# Tuning a helical minibinder against a peptidoglycan-binding-like domain

A phenylalanine, with its flat, oily ring, stood out on a helical face of the target, a peptidoglycan binding-like domain-containing protein from Spirochaetota. Around it lay leucines, a second phenylalanine and a scattering of charged side chains. The binder was an 88-residue minibinder. All the structures here were modelled, and every effect on binding is a prediction drawn from them rather than a measurement.

Target sequence: MEKEEILKVQEACNLILNKKLGEDGIWGPKTKEALMELQKEIKVTPDGIYGPKTKNGIGIKISELFLKAESLKAYFTGSSGSSQVSSNINDFM

Starting binder: QSEEELIKELLKIISVLERMLNIFYRRLGKGKKARAIIIRIKEIFKRFKERLEEAIKRKDKKGIIQELAQALAAVLSEFPQLIQVIQQ

Computed backbone of the complex, before any changes:
């Protein structure tokens, strides 16, 4: 596994699991353990292998995080907090 | 407790977006369009953190939620353009 792929594994683990792996591109037991945990979280086989199914599952999970972020935004702009958000957006900008 | 859970949820998702931004910044090299968008998002985070600190000092839970919701909306408005530029 090349350094750039190891780095991507470490970044994905830290992003999705809120881990604090060193993002150094060095494969070790902590990185493998975190990848297996990440695979469980994204519901792929937790074999510790950064393969196509794992890459796809990470992409799906990132999309789900954006959809959750959009849902939270809609809650405040569409149902209960829209006028407050408009007022503060003017201050923010 | 509903307000406290909302604050925790907003903080989690905003933290994830900030970590995504850092990943994208490291991967981009010197792309001028993507770099400009990232700088705008970083300015959004900077202003948000300043306003959030003020709200926390006032112990204003509704103000904290408002600042977090505004930051979320502002950052989300920039991410689709950033992703499009990165992928092309």
């Amino acid at each position: 596994m090349e350094k750039e792929e190891i780095l991507k594994v470490q970044e994905a683990c830290n992003l999705i699991l809120n881990k604090k792996l060193g993002e150094d591109g060095i494969w070790g037991p902590k990185t493998k353990e975190a990848l297996m945990e990440l695979q469980k979280e994204i519901k792929v086989t937790p074999d510790g292998i950064y393969g196509p199914k794992t890459k796809n599952g990470i992409g799906i999970k990132i999309s789900e995080l954006f959809l959750k972020a959009e849902s939270l935004k809609a809650y405040f702009t569409g149902s209960s907090g829209s006028s407050q958000v408009s007022s503060n957006i003017n201050d923010f900008m | 407790q509903s307000e406290e859970e909302l604050i925790k949820e907003l903080l989690k998702i905003i933290s994830v977006l900030e970590r995504m931004l850092n990943i994208f910044y490291r991967r981009l090299g010197k792309g001028k369009k993507a770099r400009a968008i990232i700088i705008r998002i970083k300015e959004i985070f900077k202003r948000f953190k300043e306003r959030l600190e003020e709200a926390i000092k006032r112990k204003d839970k509704k103000g904290i939620i408002q600042e977090l919701a505004q930051a979320l909306a502002a950052v989300l408005s920039e991410f689709p353009q950033l992703i499009q530029v990165i992928q092309q």

The starting design met the target with its first and third helices, covering the target's Phe66 and Phe76 and reaching along to Leu15 and Glu11. Each trial mutated the best binder so far, called the parent sequence, and was compared with it.

## Trial 1: M20H

After M20H, the binder showed a large loss in predicted affinity relative to the parent sequence. Met20, on the first helix, had rested against the target's Leu15 and Phe66. With histidine there, no reliable bound structure emerged. A polar ring was probably a poor substitute for a flexible, oily chain between two hydrophobic residues.

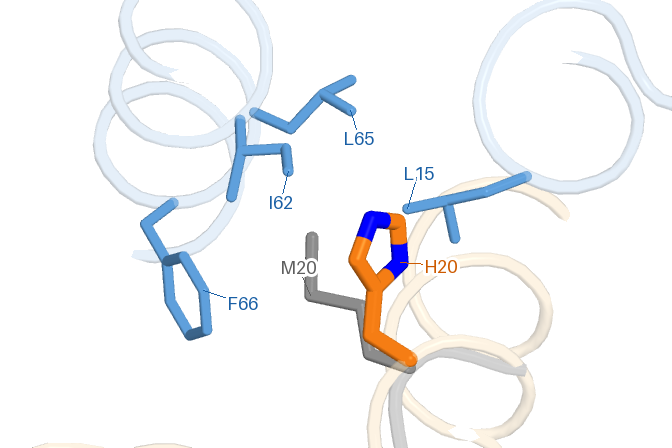
M20H overlaid on the parent pose near target Leu15, Ile62, Leu65 and Phe66, with the old side chain gray, the new one orange and target residues blue. The close-ups each come from a single predicted structure, whose polar contacts are dashed; only those that persist from model to model count as bonds in the text.

## Trial 2: L72H

With L72H included, the binder was predicted to underperform the parent sequence by a wide margin. The binder's Leu72, on the third helix, had nestled against the target's own Leu72 and Lys73. The variant could not be placed with confidence, suggesting that this spot favored a nonpolar side chain.

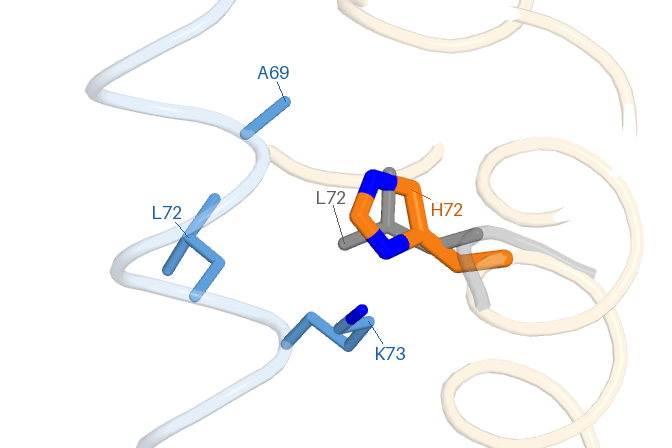
L72H overlaid on the parent pose beside target Ala69, Leu72 and Lys73.

## Trial 3: G31R

The G31R variant was predicted to associate more readily than the parent sequence. Position 31 lay in a binder loop, where neither glycine nor arginine made lasting contact with the target. The pose shifted, however: the binder's Arg26 traded its salt bridge to target Glu23 for one to Glu4 and settled against Leu7 and Glu11. The benefit seemed indirect, perhaps arising from a change in the loop's shape. G31R was carried forward.

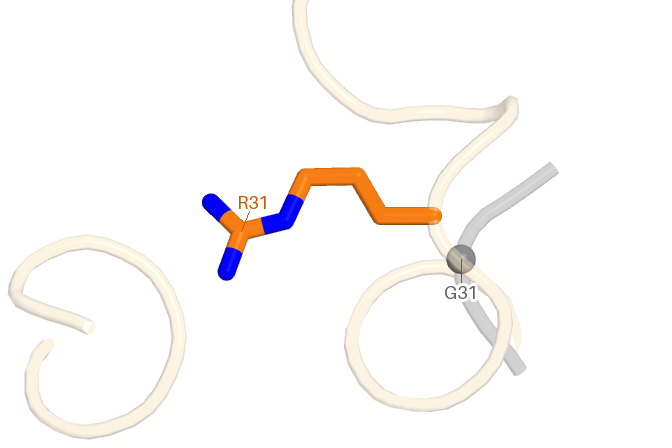
G31R, with no target residue close enough to be drawn.

## Trial 4: Q1W and R26H

After Q1W and R26H, predicted affinity fell below that of the parent sequence. At the binder's N-terminus, Gln1 had only grazed target Phe92, while tryptophan leaned on target Leu72. On the first helix, His26 gave up arginine's salt bridges to target Glu4 and Glu11 and merely brushed Glu23 in a shifted pose. Losing those charge pairs was a plausible cause, though the two mutations could not be separated.

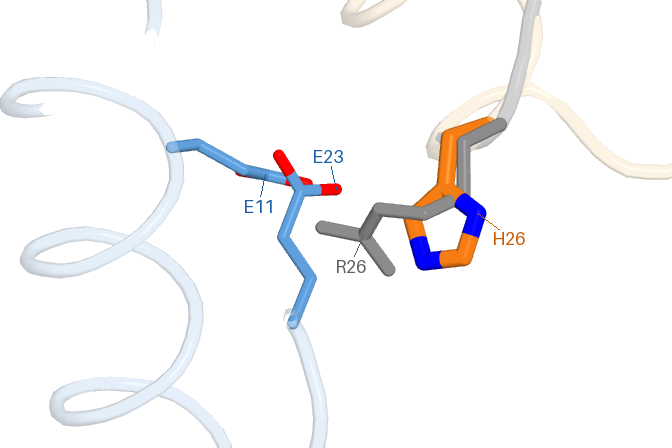
R26H near target Glu11 and Glu23, with the parent binder overlaid on the new pose.

## Trial 5: R19Y and R27I

Carrying R19Y and R27I, the binder was expected to fall far short of the parent sequence. On the first helix, Arg19 had lightly touched target Asn14 and Leu15, while Arg27 had formed a salt bridge with Glu11 despite lying against the like-charged Lys8. The variant yielded no trustworthy pose. Removing two positive charges near Glu11 may have mattered, but neither mutation could be blamed individually.

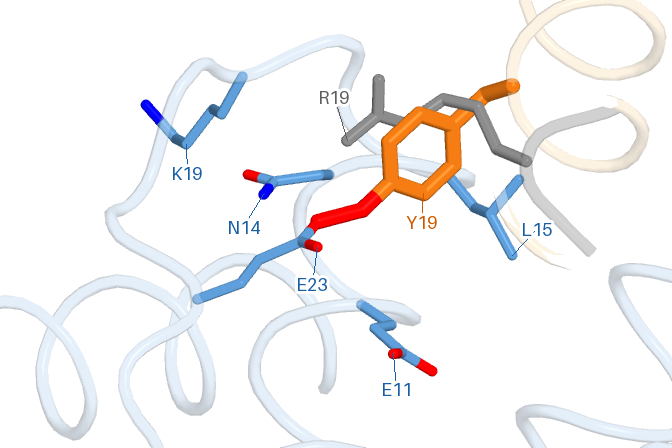
R19Y near target Glu11, Asn14, Leu15, Lys19 and Glu23.

## Trial 6: L76I

The L76I variant was modelled as associating less readily than the parent sequence. Leu76, on the binder's third helix, had touched target Phe66, Ala69, Glu70 and Lys73. Isoleucine kept the others but missed Phe66. It is as oily as leucine but branches closer to the backbone, so shape apparently mattered here.

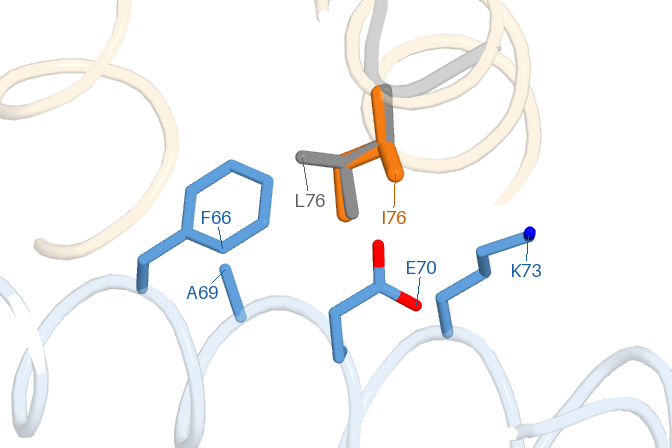
L76I beside target Phe66, Ala69, Glu70 and Lys73, with the parent binder overlaid on the new pose.

## Trial 7: A73E

After A73E, predicted affinity was about level with the parent sequence. Ala73, on the third helix, had scarcely reached target Lys73 and Thr77. Glutamate lay against both in a shifted pose but formed no salt bridge with the lysine. The position evidently had room for a longer side chain, though the extra contact brought no clear reward. The mutation was not kept.

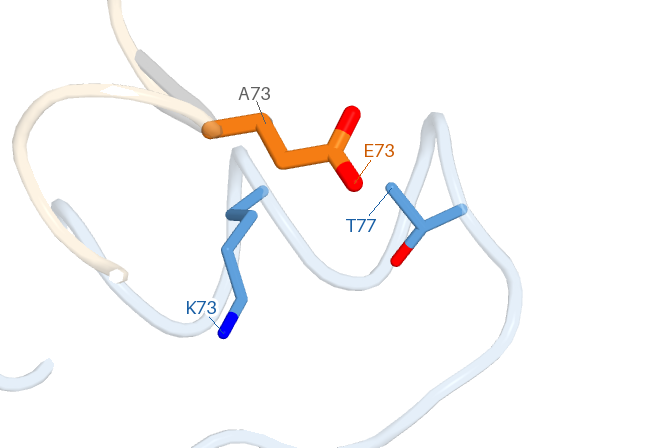
A73E beside target Lys73 and Thr77, with the parent binder overlaid on the new pose.

## Trial 8: L76A and F79E

With L76A and F79E included, the binder was predicted to trail the parent sequence badly. Both third-helix residues had contacted target Phe66. Ala76 made no lasting contact, Glu79 lay against target Val85 instead, and the shifted pose cost the binder's Arg26 its bridge to Glu4. Stripping hydrophobic cover from Phe66 probably hurt, though each mutation's share was unknown.

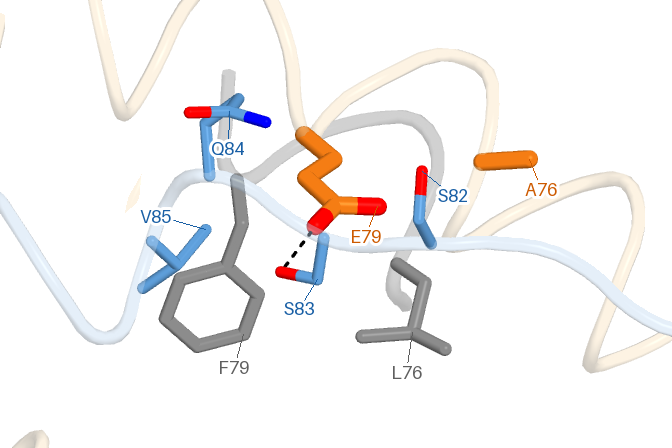
L76A and F79E with target Ser82, Ser83, Gln84 and Val85, and the parent binder overlaid on the new pose.

## Trial 9: L76D

The L76D variant was predicted to associate far less readily than the parent sequence. Aspartate formed a salt bridge with target Lys73, but it also sat near the negative Glu70 and lost leucine's packing. The pose moved, pulling the binder's Ile23 off target Leu15. The new charge pair apparently could not replace a well-fitted hydrophobic side chain.

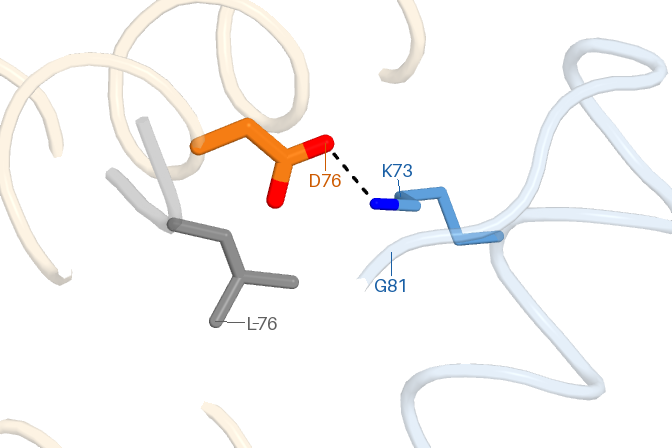
L76D near target Lys73 and Gly81, with the parent binder overlaid on the new pose.

## Trial 10: V16K

After V16K, the binder showed a gain in predicted affinity over the parent sequence. Val16, on the first helix, had simply rested on target Leu65. Lysine preserved that contact and added hydrogen bonds to Asn18 and the backbone of Leu15. Its long carbon chain and charged tip seemed to suit this border between oily and polar surfaces. The pose adjusted, and the binder's Leu76 lost touch with target Phe66, so that particular contact appeared dispensable. V16K joined G31R in the parent sequence.

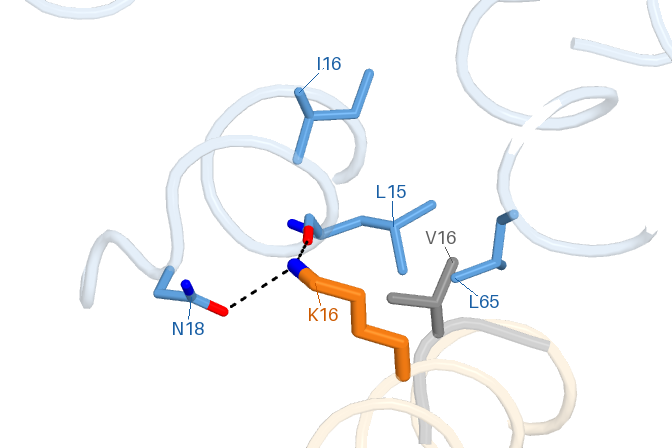
V16K beside target Leu15, Ile16, Asn18 and Leu65.

## Trial 11: L76R

With L76R in place, the binder was expected to underperform the parent sequence severely. Arginine made a salt bridge with target Glu70 but abandoned leucine's packing against Ala69, Glu70 and Lys73. As the pose shifted, the binder's Arg26 also lost target Glu4 and Leu7. Neither charge had suited position 76, which suggested that a snug nonpolar fit counted for more than pairing with charged neighbors.

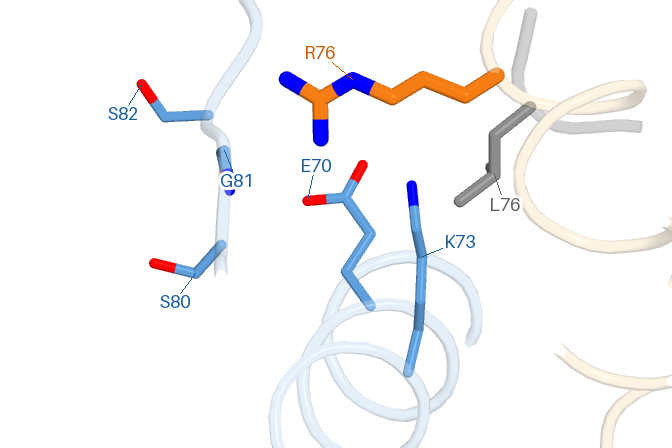
L76R near target Glu70, Lys73 and Ser80, with the parent binder overlaid on the new pose.

## Trial 12: R19K

The R19K variant was modelled as associating about as readily as the parent sequence. In this parent, Arg19 lay on target Leu15 and hydrogen-bonded to Asn18 and the backbone of Asn14. Lysine reproduced all of this, as one long, positive side chain often can for another. Arginine stayed.

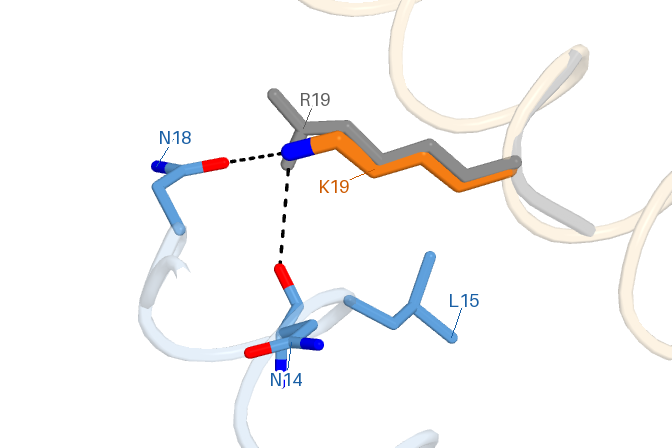
R19K beside target Asn14, Leu15 and Asn18.

## Trial 13: M20L and A73I

After M20L and A73I, predicted affinity rose above that of the parent sequence. Met20 had been touching target Ile62, Phe66 and Met93; leucine kept Ile62 and Phe66 and exchanged Met93 for Leu15. On the third helix, Ile73 rested on target Thr77, where alanine had met Lys73. Leucine may have fitted the hydrophobic cluster better, or isoleucine may have added useful packing, but neither mutation was tried alone. Both were carried forward.

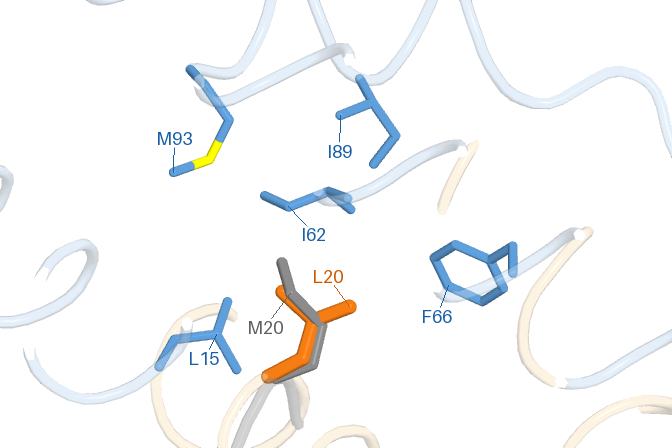
M20L among target Leu15, Ile62, Phe66, Ile89 and Met93.

## Trial 14: L20A

With L20A included, the binder was predicted to lag far behind the parent sequence. Leucine had spanned target Leu15, Ile62 and Phe66, whereas alanine only just reached Leu15. The binder's Arg26 also lost its hold on target Glu4, Leu7 and Glu11. Taken with the histidine result, this suggested that position 20 needed both bulk and hydrophobicity.

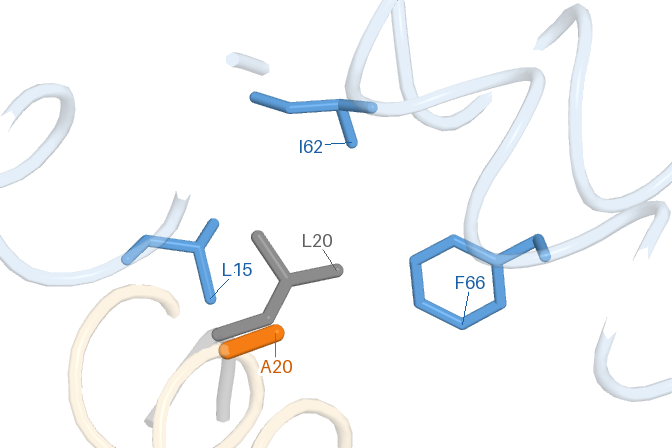
L20A beside target Leu15, Ile62 and Phe66.

## Trial 15: A69G

The A69G variant was expected to associate about as readily as the parent sequence. The binder's Ala69, on the third helix, had sat against target Phe76, which glycine only skimmed. The binder's Leu6 moved from Phe76 to Tyr75, and its Ile13 picked up target Leu65. These contacts may have offset the missing methyl group. Alanine was retained.

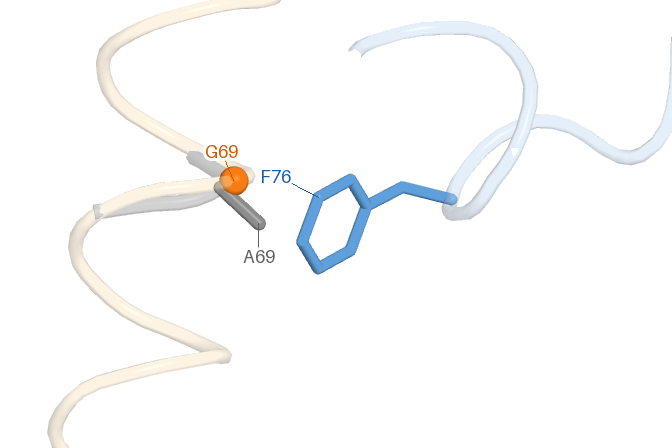
A69G beside target Phe76.

## Trial 16: R26F

After R26F, the binder showed a loss in predicted affinity relative to the parent sequence. Arg26 had bridged to target Glu4 and Glu11 while lying along Leu7. Phenylalanine found no stable contact at all. This single mutation supported what the earlier histidine variant had suggested: the acidic patch favored a long, positively charged partner.

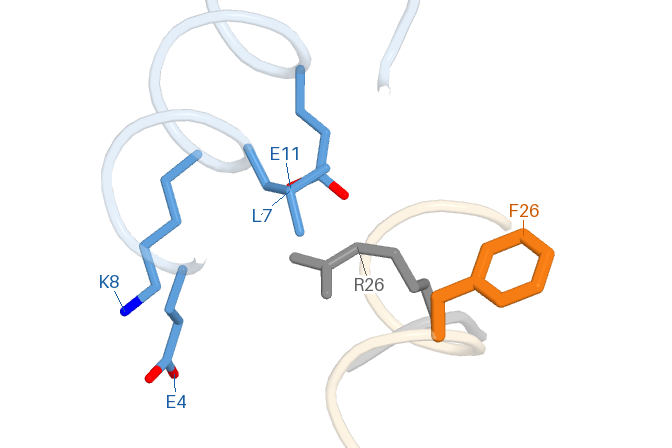
R26F near target Glu4, Leu7, Lys8 and Glu11.

## Trial 17: R19K and Q70K

With R19K and Q70K included, the binder was predicted to track the parent sequence closely. Arg19 by now only brushed target Asn14 and Leu15, while lysine lay on Leu15 and hydrogen-bonded to Asn18. At position 70, on the third helix, neither glutamine nor lysine engaged the target consistently. The added contacts brought no evident gain, and neither mutation was kept.

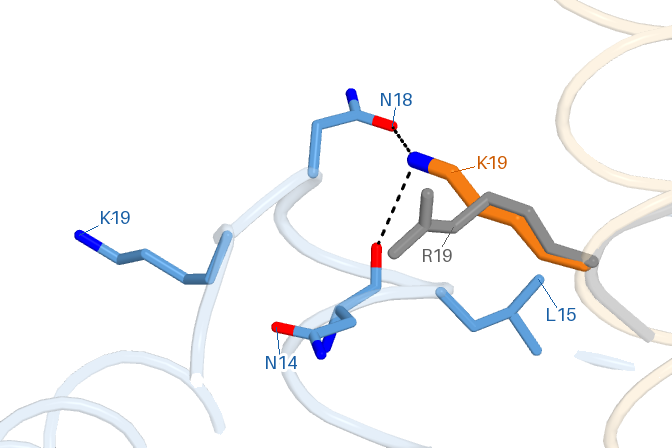
R19K beside target Asn14, Leu15, Asn18 and Lys19.

## Trial 18: Q70K

The variant with Q70K alone was modelled as associating about as readily as the parent sequence. Gln70 had no regular partner on the target, and lysine merely grazed Ile89. The position probably lay too far toward the margin for its charge to matter, and glutamine remained.

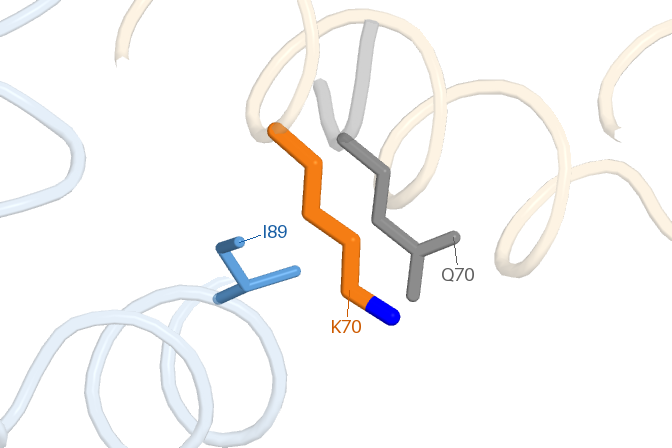
Q70K near target Ile89.

## Trial 19: I83V

After I83V, predicted affinity was roughly on par with the parent sequence. Ile83, on the third helix, had touched target Phe66, and the shorter valine made no lasting contact. That contact seemed to add little, perhaps because other binder residues already covered the ring. Isoleucine stayed.

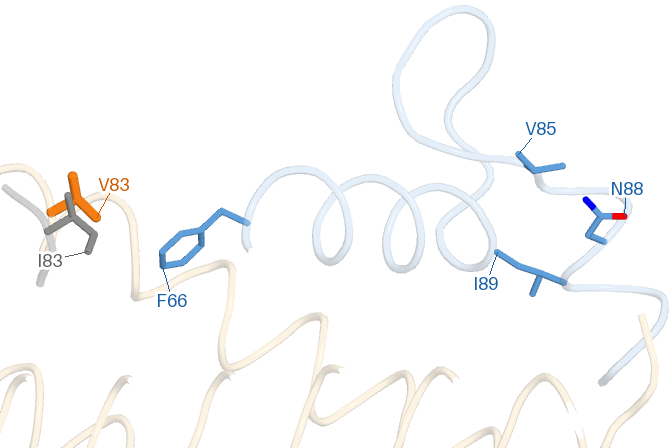
I83V near target Phe66, Val85, Asn88 and Ile89.

## The best design

The best design came from trial 13 and carried V16K, M20L, G31R and A73I. It was predicted to bind far better than the starting binder, with a confidently modelled interface.

Final binder: QSEEELIKELLKIISKLERLLNIFYRRLGKRKKARAIIIRIKEIFKRFKERLEEAIKRKDKKGIIQELAQALIAVLSEFPQLIQVIQQ

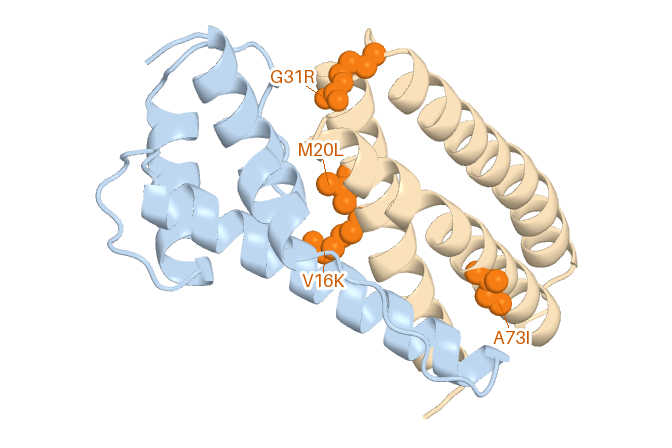
The final complex, with the target pale blue, the binder pale orange and the side chains that differ from the start shown as orange spheres.

## What this target wants from a binder

The predictions favored a hydrophobic center. Binder position 20 needed a sizable nonpolar side chain, such as leucine or methionine, in the cluster formed by target Leu15, Ile62 and Phe66. Leucine was also favored at binder position 72, against target Leu72 and Lys73, and at position 76, against target Ala69, Glu70 and Lys73. The binder's Leu17 and Phe79 helped cover target Phe66, and its Leu6, Leu10 and Ile65 gathered around target Phe76, though none of these was tested alone.

Along the polar edge, the models favored long, positive side chains: Arg26 for target Glu4 and Glu11, and Lys16 for Asn18 and the Leu15 backbone. Arg27 also paired with Glu11, though its own contribution was not isolated. Arginine at loop position 31 was favored without any steady contact. Arginine and lysine served equally at position 19, and positions 69, 70, 73 and 83 tolerated the changes tried.

The changes to avoid, by these predictions, were histidine at binder position 20 or 72, alanine at 20, an aromatic ring in place of Arg26, and a charge or even isoleucine at 76. New salt bridges at that last position did not make up for lost hydrophobic packing.